Interviewer: A lone tyrosine sits in a mostly helical site crowded with charged side chains. The site belongs to a Suppressor of forked domain-containing protein from Obtectomera, perhaps one domain of it, and the binder is an antibody Fv.

The target sequence is: MENRNGGRERAEALFEQVLAVYPARVDVCSTYVDMLVKNGDKEHVRQVMERMTSQTLPARKMKILYKKWIEVEERMGDHDQAEVIRQRAAQYMEKAKF

The starting design is: VH: QVQLVQSGAEVKKPGSSVKVSCKASGGSILFQRLSWVRQAPGQGLEWMGWIEPIHGKTNYAQKFQGRVIITADESSNTAYMELNSLKSEDTAVYYCAKKAVERIRSSSRRTPIELDIWGQGTMVTVSS VL: DIVLTQTPLSLPVSLGDQASISCRSSQSLQYSNGYYPLHWYLQKPGQSPKLLIYKASIRLSGVPDRFSGSGSGTDFTLKISRVEAEDLGVYFCSQWYYYTPITFGAGTKLELK

Backbone model:
Amino acid sequence: MENRNGGRERAEALFEQVLAVYPARVDVCSTYVDMLVKNGDKEHVRQVMERMTSQTLPARKMKILYKKWIEVEERMGDHDQAEVIRQRAAQYMEKAKF
Amino acid sequence: QVQLVQSGAEVKKPGSSVKVSCKASGGSILFQRLSWVRQAPGQGLEWMGWIEPIHGKTNYAQKFQGRVIITADESSNTAYMELNSLKSEDTAVYYCAKKAVERIRSSSRRTPIELDIWGQGTMVTVSS
Amino acid sequence: DIVLTQTPLSLPVSLGDQASISCRSSQSLQYSNGYYPLHWYLQKPGQSPKLLIYKASIRLSGVPDRFSGSGSGTDFTLKISRVEAEDLGVYFCSQWYYYTPITFGAGTKLELK
Repeated sequence: MENRNGGRERAEALFEQVLAVYPARVDVCSTYVDMLVKNGDKEHVRQVMERMTSQTLPARKMKILYKKWIEVEERMGDHDQAEVIRQRAAQYMEKAKF
Repeated sequence: QVQLVQSGAEVKKPGSSVKVSCKASGGSILFQRLSWVRQAPGQGLEWMGWIEPIHGKTNYAQKFQGRVIITADESSNTAYMELNSLKSEDTAVYYCAKKAVERIRSSSRRTPIELDIWGQGTMVTVSS
Repeated sequence: DIVLTQTPLSLPVSLGDQASISCRSSQSLQYSNGYYPLHWYLQKPGQSPKLLIYKASIRLSGVPDRFSGSGSGTDFTLKISRVEAEDLGVYFCSQWYYYTPITFGAGTKLELK
């Protein structure tokens, strides 16, 4: 891992670049969000997850994204927000007609 | 908004088991956190546990640990509560319940989210 | 587990009276975001509990403004400014602190004298 500030910025830039080219790589998104959670960057986590779930993606990938989002909101200690995301995901999956 | 409909009343003998169902509509059960709560006649409410199917997690109240099994089936959108080794003290109305959200907002703004959605209840009577 | 102690257990009233119900928690209920996960329910005979007040003081949409909740830390109160017949039943407080089991108070029966 590079120095705290420079390595963090470079890693973020790399994740953003990969997701810009491969927006359906939910595995990359998951790793990126895990890094942001460890760095305590709650607002950035939410921005990334909002952006990813606002895309038109296959329902299977959307399920993975919502599962991850609920996990990280709980890890960040925001149980109210986790419940909001649970409800959003439940409604999304019903409308996606599984 | 999610609605919860439970299976019908049951009469059981001591030592047997009961499995109560809770069918959800208005949202996929996979992403919901569902609780089971019971109420003996003339008594207060007692939380039994919850399930969060998407994460494969359950959490049981200590009193019921080892006797209760809470499961969910995504295909039927139904949760189940099974209580084993029944005793007369287990005679109660059993409810499934969940939190609800009045509105869903982006992550930049949090909204009060506490609504409560309950099934209609299932009377389980344990008698010899 | 967090114990919720309600007083009184029985509250006889006349219609039009003010009613006050106390719920005391065995430990502080404050979330890091300043909210209290302490909630008030009314249960009428043969019905599921119905939420009235959540997060100690927020009235659920559609609940009459004669209901109010207050309190902080360990001490919480539900007040009804003028009791109506539809308000009769059993009132429960509940806490849904996410790291602990959900628990309920024993209930307060609001009934006519």

Designer: That tyrosine is Y66. Numbering runs sequentially along each chain; binder residues carry VH or VL, and the rest are the target's. Every structure and binding outcome here is predicted rather than measured.

Interviewer: VH R33, in CDR-H1, forms a salt bridge with E74 and lies against the like-charged R86. Does the VH R33→D candidate hold the target more tightly than the baseline, our best design so far?

Designer: Seemingly not; its predicted grip loosens greatly. The aspartate pairs with R86, but the E74 bridge goes and the pose shifts, bringing VH P112 against D80 and E83. The new negative charge also sits near E83, which may outweigh the gain.

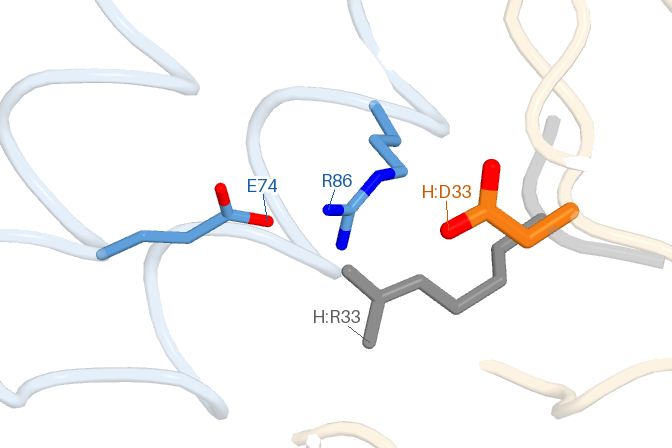
VH R33→D with target E74 and R86, showing the old side chain in gray, the new in orange and target residues in blue. These views use one predicted model apiece and draw its polar contacts as dashes; the text goes by what most predictions agree on, which may be fewer bonds.

Interviewer: VH R105, in CDR-H3, has no stable contact with the target. VH R105→K: keep or toss?

Designer: Either; predicted binding is about the same, so the baseline stands. Lysine makes no lasting contact either, which probably explains the tolerance. The pose does move, with VH P112 meeting D80 and VH H55 losing its hydrogen bond to E71.

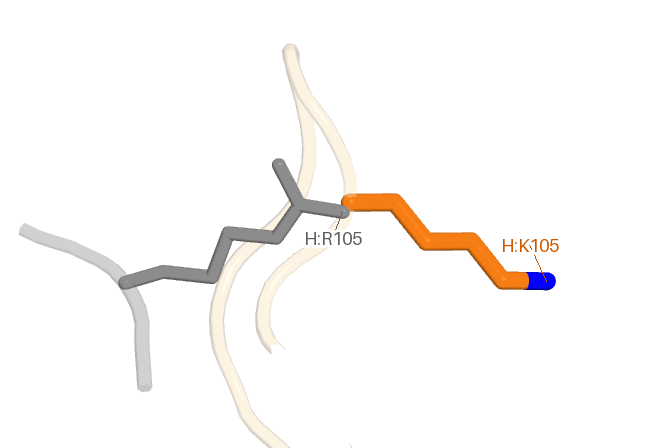
VH R105→K, with the old binder laid onto the new pose and no target residue close enough to draw.

Interviewer: VH F31, in CDR-H1, nestles against K63, Y66, I70, A89 and M93. Briefly, VH F31→Q and binding?

Designer: Predicted to impair it severely. No reliable pose emerges, so there are no new contacts to describe. A polar amide is presumably a poor substitute for a ring on this largely hydrophobic patch.

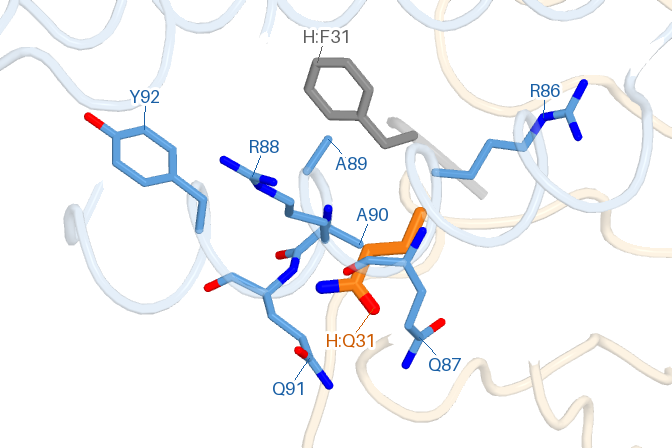
VH F31→Q laid onto the earlier design's pose, with target R86 through Y92.

Interviewer: VL P37, in CDR-L1, makes no consistent target contact. What would you expect VL P37→Y to do to binding strength?

Designer: Probably strengthen it, and this becomes the baseline. Tyrosine reaches D80, resting against it and donating a hydrogen bond. The pose shifts too: VH S28 meets A90, VH P112 meets D80, and the VH K99 backbone hydrogen-bonds to Q87, while VH R33 loses its E74 bridge. The new bond plausibly helps, though the rearrangement may contribute.

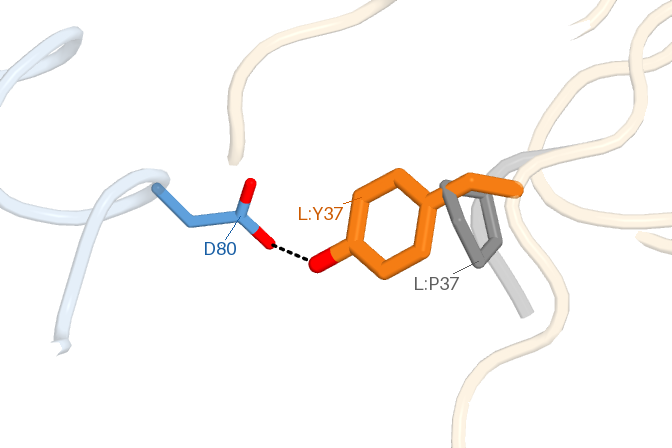
VL P37→Y with target D80.

Interviewer: VH F31 now touches A90 as well as K63, Y66, I70, A89 and M93. Does VH F31→L weaken or strengthen the association?

Designer: It weakens it sharply in the prediction, leaving no trustworthy pose. Leucine is hydrophobic but smaller, which suggests that greasiness alone is not enough here.

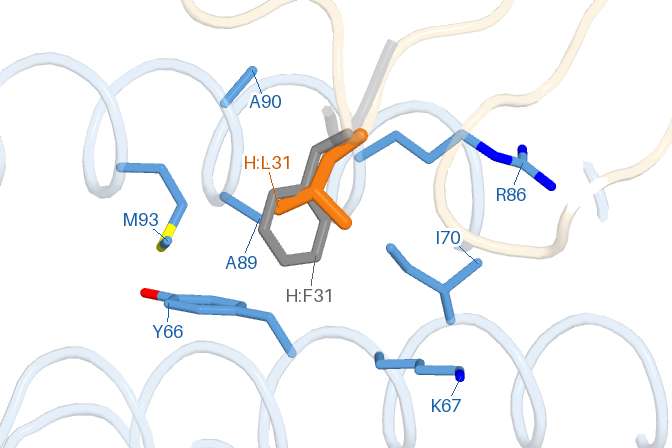
VH F31→L with target Y66, K67, I70, R86, A89, A90 and M93.

Interviewer: VH S28, in CDR-H1, touches A90 and M93 and shares a backbone-to-backbone hydrogen bond with A90. Is VH S28→Q an improvement?

Designer: No; modelled binding is neither better nor worse, so serine stays. Glutamine keeps the backbone bond, lies along M93, E94 and K97, and hydrogen-bonds to E94. Meanwhile VH F31 loses I70 and VH I54 loses K63, so gains and losses may cancel.

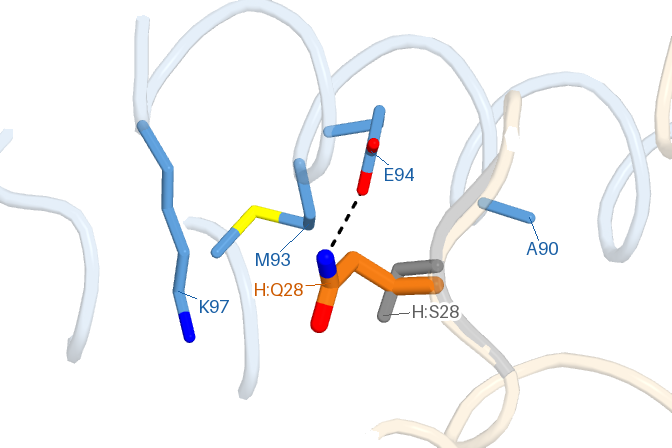
VH S28→Q with target A90, M93, E94 and K97.

Interviewer: VH F31 still covers its patch of K63, Y66, I70, A89, A90 and M93. Does the VH F31→I candidate hold on more tightly?

Designer: Seemingly not; the computed grip is far looser, again without a dependable pose. Like leucine and glutamine, isoleucine lacks the broad, flat ring that appears to span this patch.

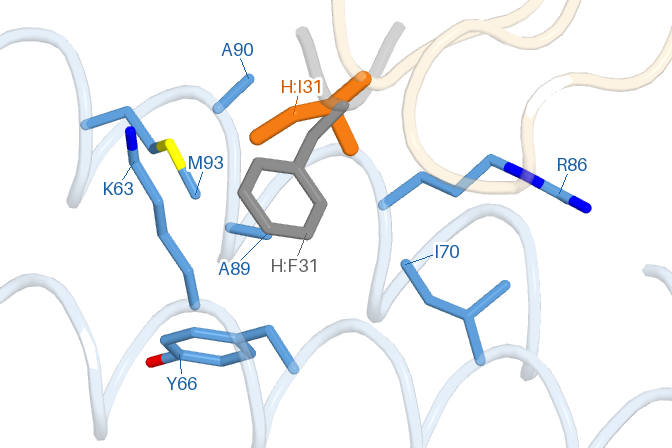
VH F31→I with target K63, Y66, I70, R86, A89, A90 and M93.

Interviewer: VH V101, in CDR-H3, rests on V84 and Q87. VH V101→T: keep or toss?

Designer: Toss; predicted binding worsens. Threonine hydrogen-bonds to Q87 but gives up valine's packing, and VH R33 and VH I54 lose their contacts with R86 and K63, respectively. The two side chains are similar in shape, so nonpolar contact seems worth more here than a hydrogen bond.

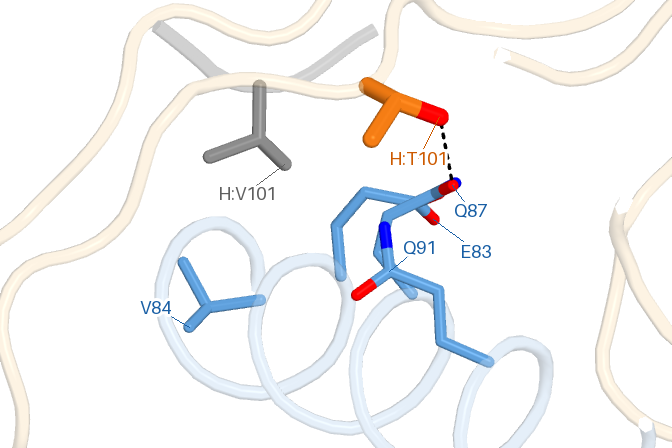
VH V101→T with target E83, V84, Q87 and Q91.

Interviewer: VH Q32, in CDR-H1, sits against A90. In short, VH Q32→L and binding?

Designer: It improves it in the model, and the swap joins VL Y37 in the baseline. Leucine touches the same A90, and the VH K99 backbone bond to Q87 disappears, so the contacts alone don't explain the gain. Alanine's methyl group may simply prefer a nonpolar neighbor.

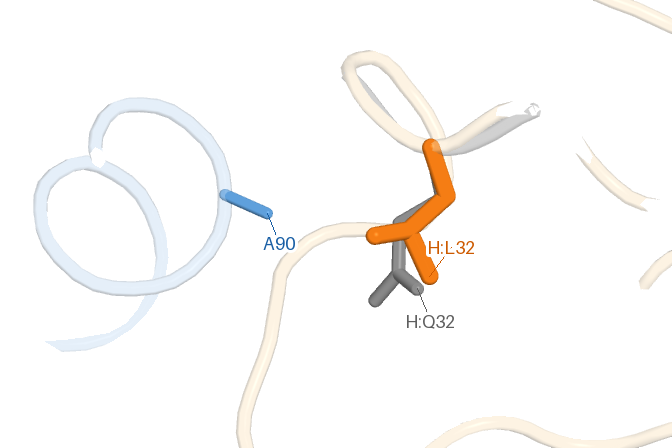
VH Q32→L with target A90.

Interviewer: With VH V101 still against V84 and Q87, what should the swap VH V101→I do to binding strength?

Designer: Probably nothing much, so valine remains. Isoleucine keeps both contacts and adds E83, while VL Y37 loses its hydrogen bond to D80. Taken with threonine, this suggests the position needs nonpolar character and gains little from extra bulk.

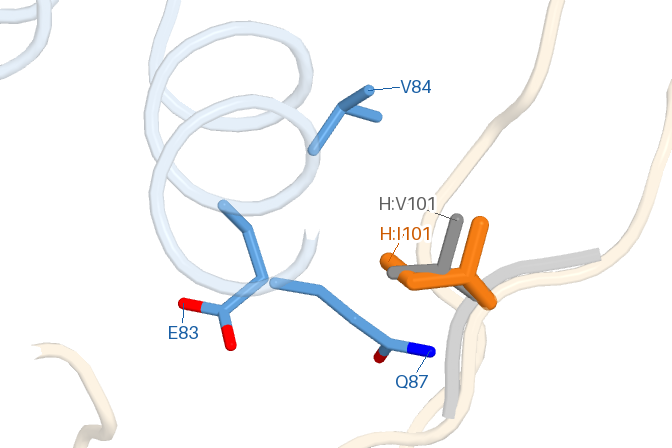
VH V101→I with target E83, V84 and Q87.

Interviewer: VH F31 has the same partners beside its new neighbor, VH L32. On this baseline, does VH F31→L weaken or strengthen the association?

Designer: It weakens it greatly, by prediction. This time there is a pose to read: leucine retains A89, A90 and M93 but loses K63, Y66 and I70. The ring apparently bridges two helical stretches, and leucine reaches only one.

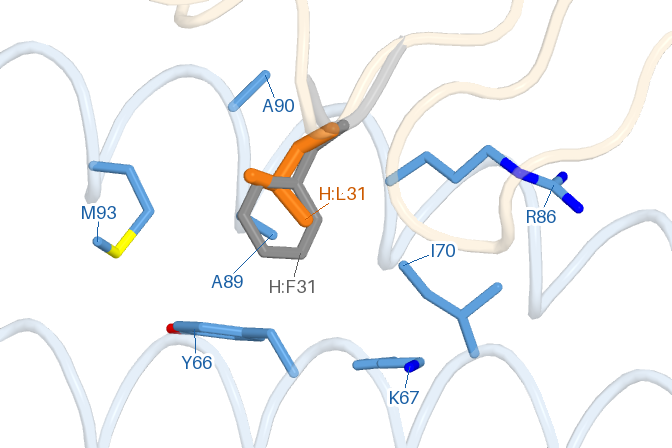
VH F31→L with target Y66, K67, I70, R86, A89, A90 and M93.

Interviewer: VH R33 now just lies against R86, positive beside positive. Does VH R33→K represent an improvement?

Designer: No; expected binding is essentially level, and arginine stays. Lysine lies against R86 in the same way. Given the earlier aspartate, a long, positive side chain seems acceptable here, perhaps because the acidic E74 and E83 are nearby.

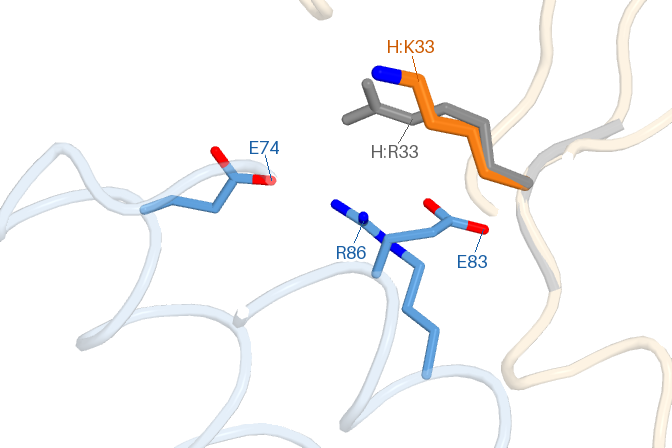
VH R33→K with target E74, E83 and R86.

Interviewer: VH I54, in CDR-H2, leans on K63 and K67. Does the VH I54→Y candidate grip more tightly?

Designer: Seemingly not; the modelled hold loosens, so we discard it. Tyrosine touches K67 and I70 but leaves K63. VH F31 gains K67 and VL Y99 hydrogen-bonds to R86, yet VH R33 comes off R86, and VH H55 loses both its packing on K67 and its bond to that residue's backbone. The larger ring may crowd the neighboring histidine out.

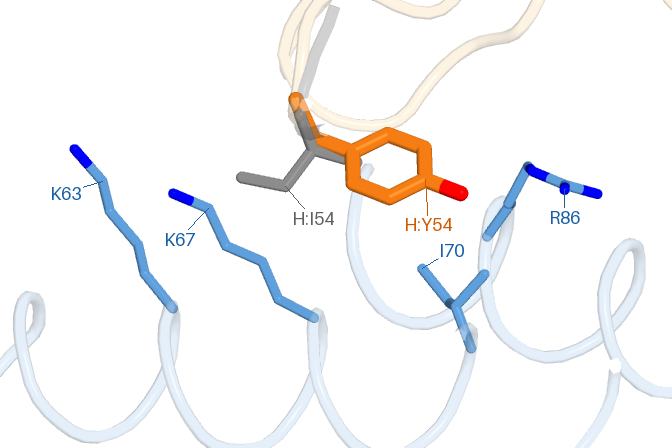
VH I54→Y with target K63, K67, I70 and R86.

Interviewer: VH T111, in CDR-H3, only grazes V84. VH T111→H: keep or toss?

Designer: Either; computed binding hardly changes, and the baseline keeps threonine. Histidine merely brushes D80 instead, so this position is probably too peripheral to matter much.

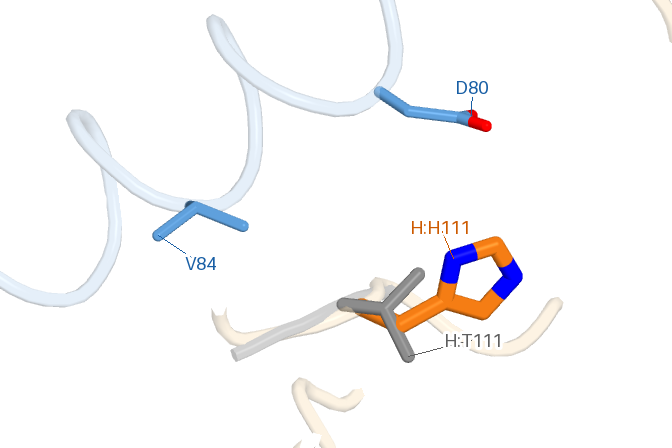
VH T111→H with target D80 and V84.

Interviewer: VH K99, in CDR-H3, lies against E83. Briefly, VH K99→H and binding?

Designer: It impairs predicted binding badly, so lysine stays. Histidine only skims E83 and Q87. VH R33 leaves R86 for a salt bridge with E83, and VL Y99 hydrogen-bonds to R86, without making up the loss. Lysine's reach, and perhaps its charge, likely suit E83 better than a shorter, mostly neutral ring.

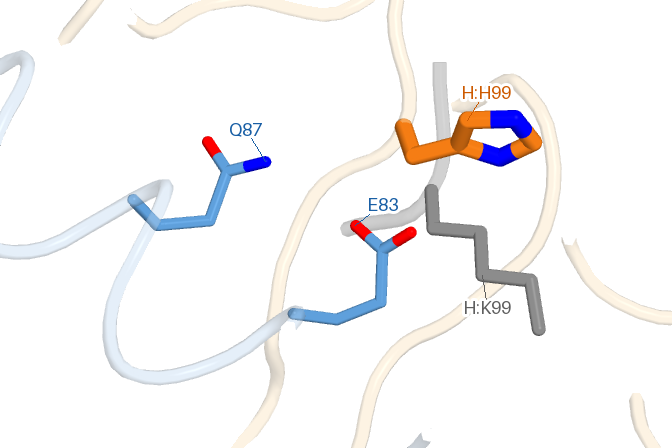
VH K99→H with target E83 and Q87.

Interviewer: Which design comes out best overall?

Designer: The one carrying VL P37→Y and VH Q32→L. It is predicted to bind far better than the start, with a confidently modelled interface.

Its sequence is: VH: QVQLVQSGAEVKKPGSSVKVSCKASGGSILFLRLSWVRQAPGQGLEWMGWIEPIHGKTNYAQKFQGRVIITADESSNTAYMELNSLKSEDTAVYYCAKKAVERIRSSSRRTPIELDIWGQGTMVTVSS VL: DIVLTQTPLSLPVSLGDQASISCRSSQSLQYSNGYYYLHWYLQKPGQSPKLLIYKASIRLSGVPDRFSGSGSGTDFTLKISRVEAEDLGVYFCSQWYYYTPITFGAGTKLELK

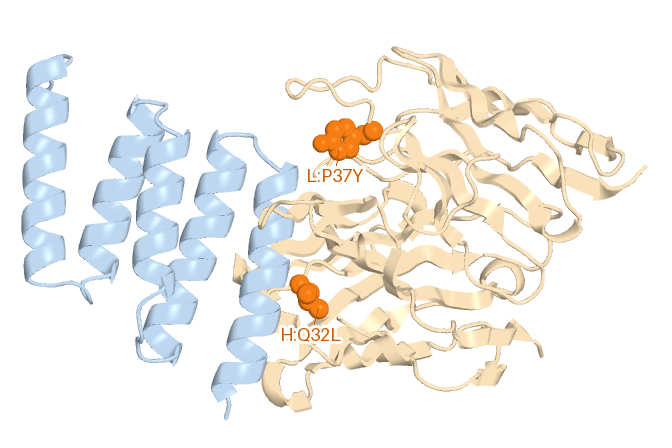
The whole final complex, with the target pale blue, the binder pale orange and side chains that differ from the start as orange spheres.

Interviewer: So what does this target want from a binder?

Designer: The predictions favor phenylalanine at VH 31, spanning the patch around Y66, I70 and M93, with leucine at VH 32 against A90. They favor lysine at VH 99 against E83, valine or isoleucine at VH 101 against V84 and Q87, arginine or lysine at VH 33, and isoleucine over tyrosine at VH 54. Tyrosine at VL 37 joins VL K55 and VL Y98 around D80. The salt bridges from VH E52 to R86 and from VH E74 to K63 also persist, though no swap tests them.

VH 28, 105 and 111 tolerate the swaps tried, without benefit. The predictions argue against smaller aliphatic or polar replacements for VH F31, aspartate at VH 33, histidine at VH 99, and trading the nonpolar packing of VH 101 for a hydrogen bond.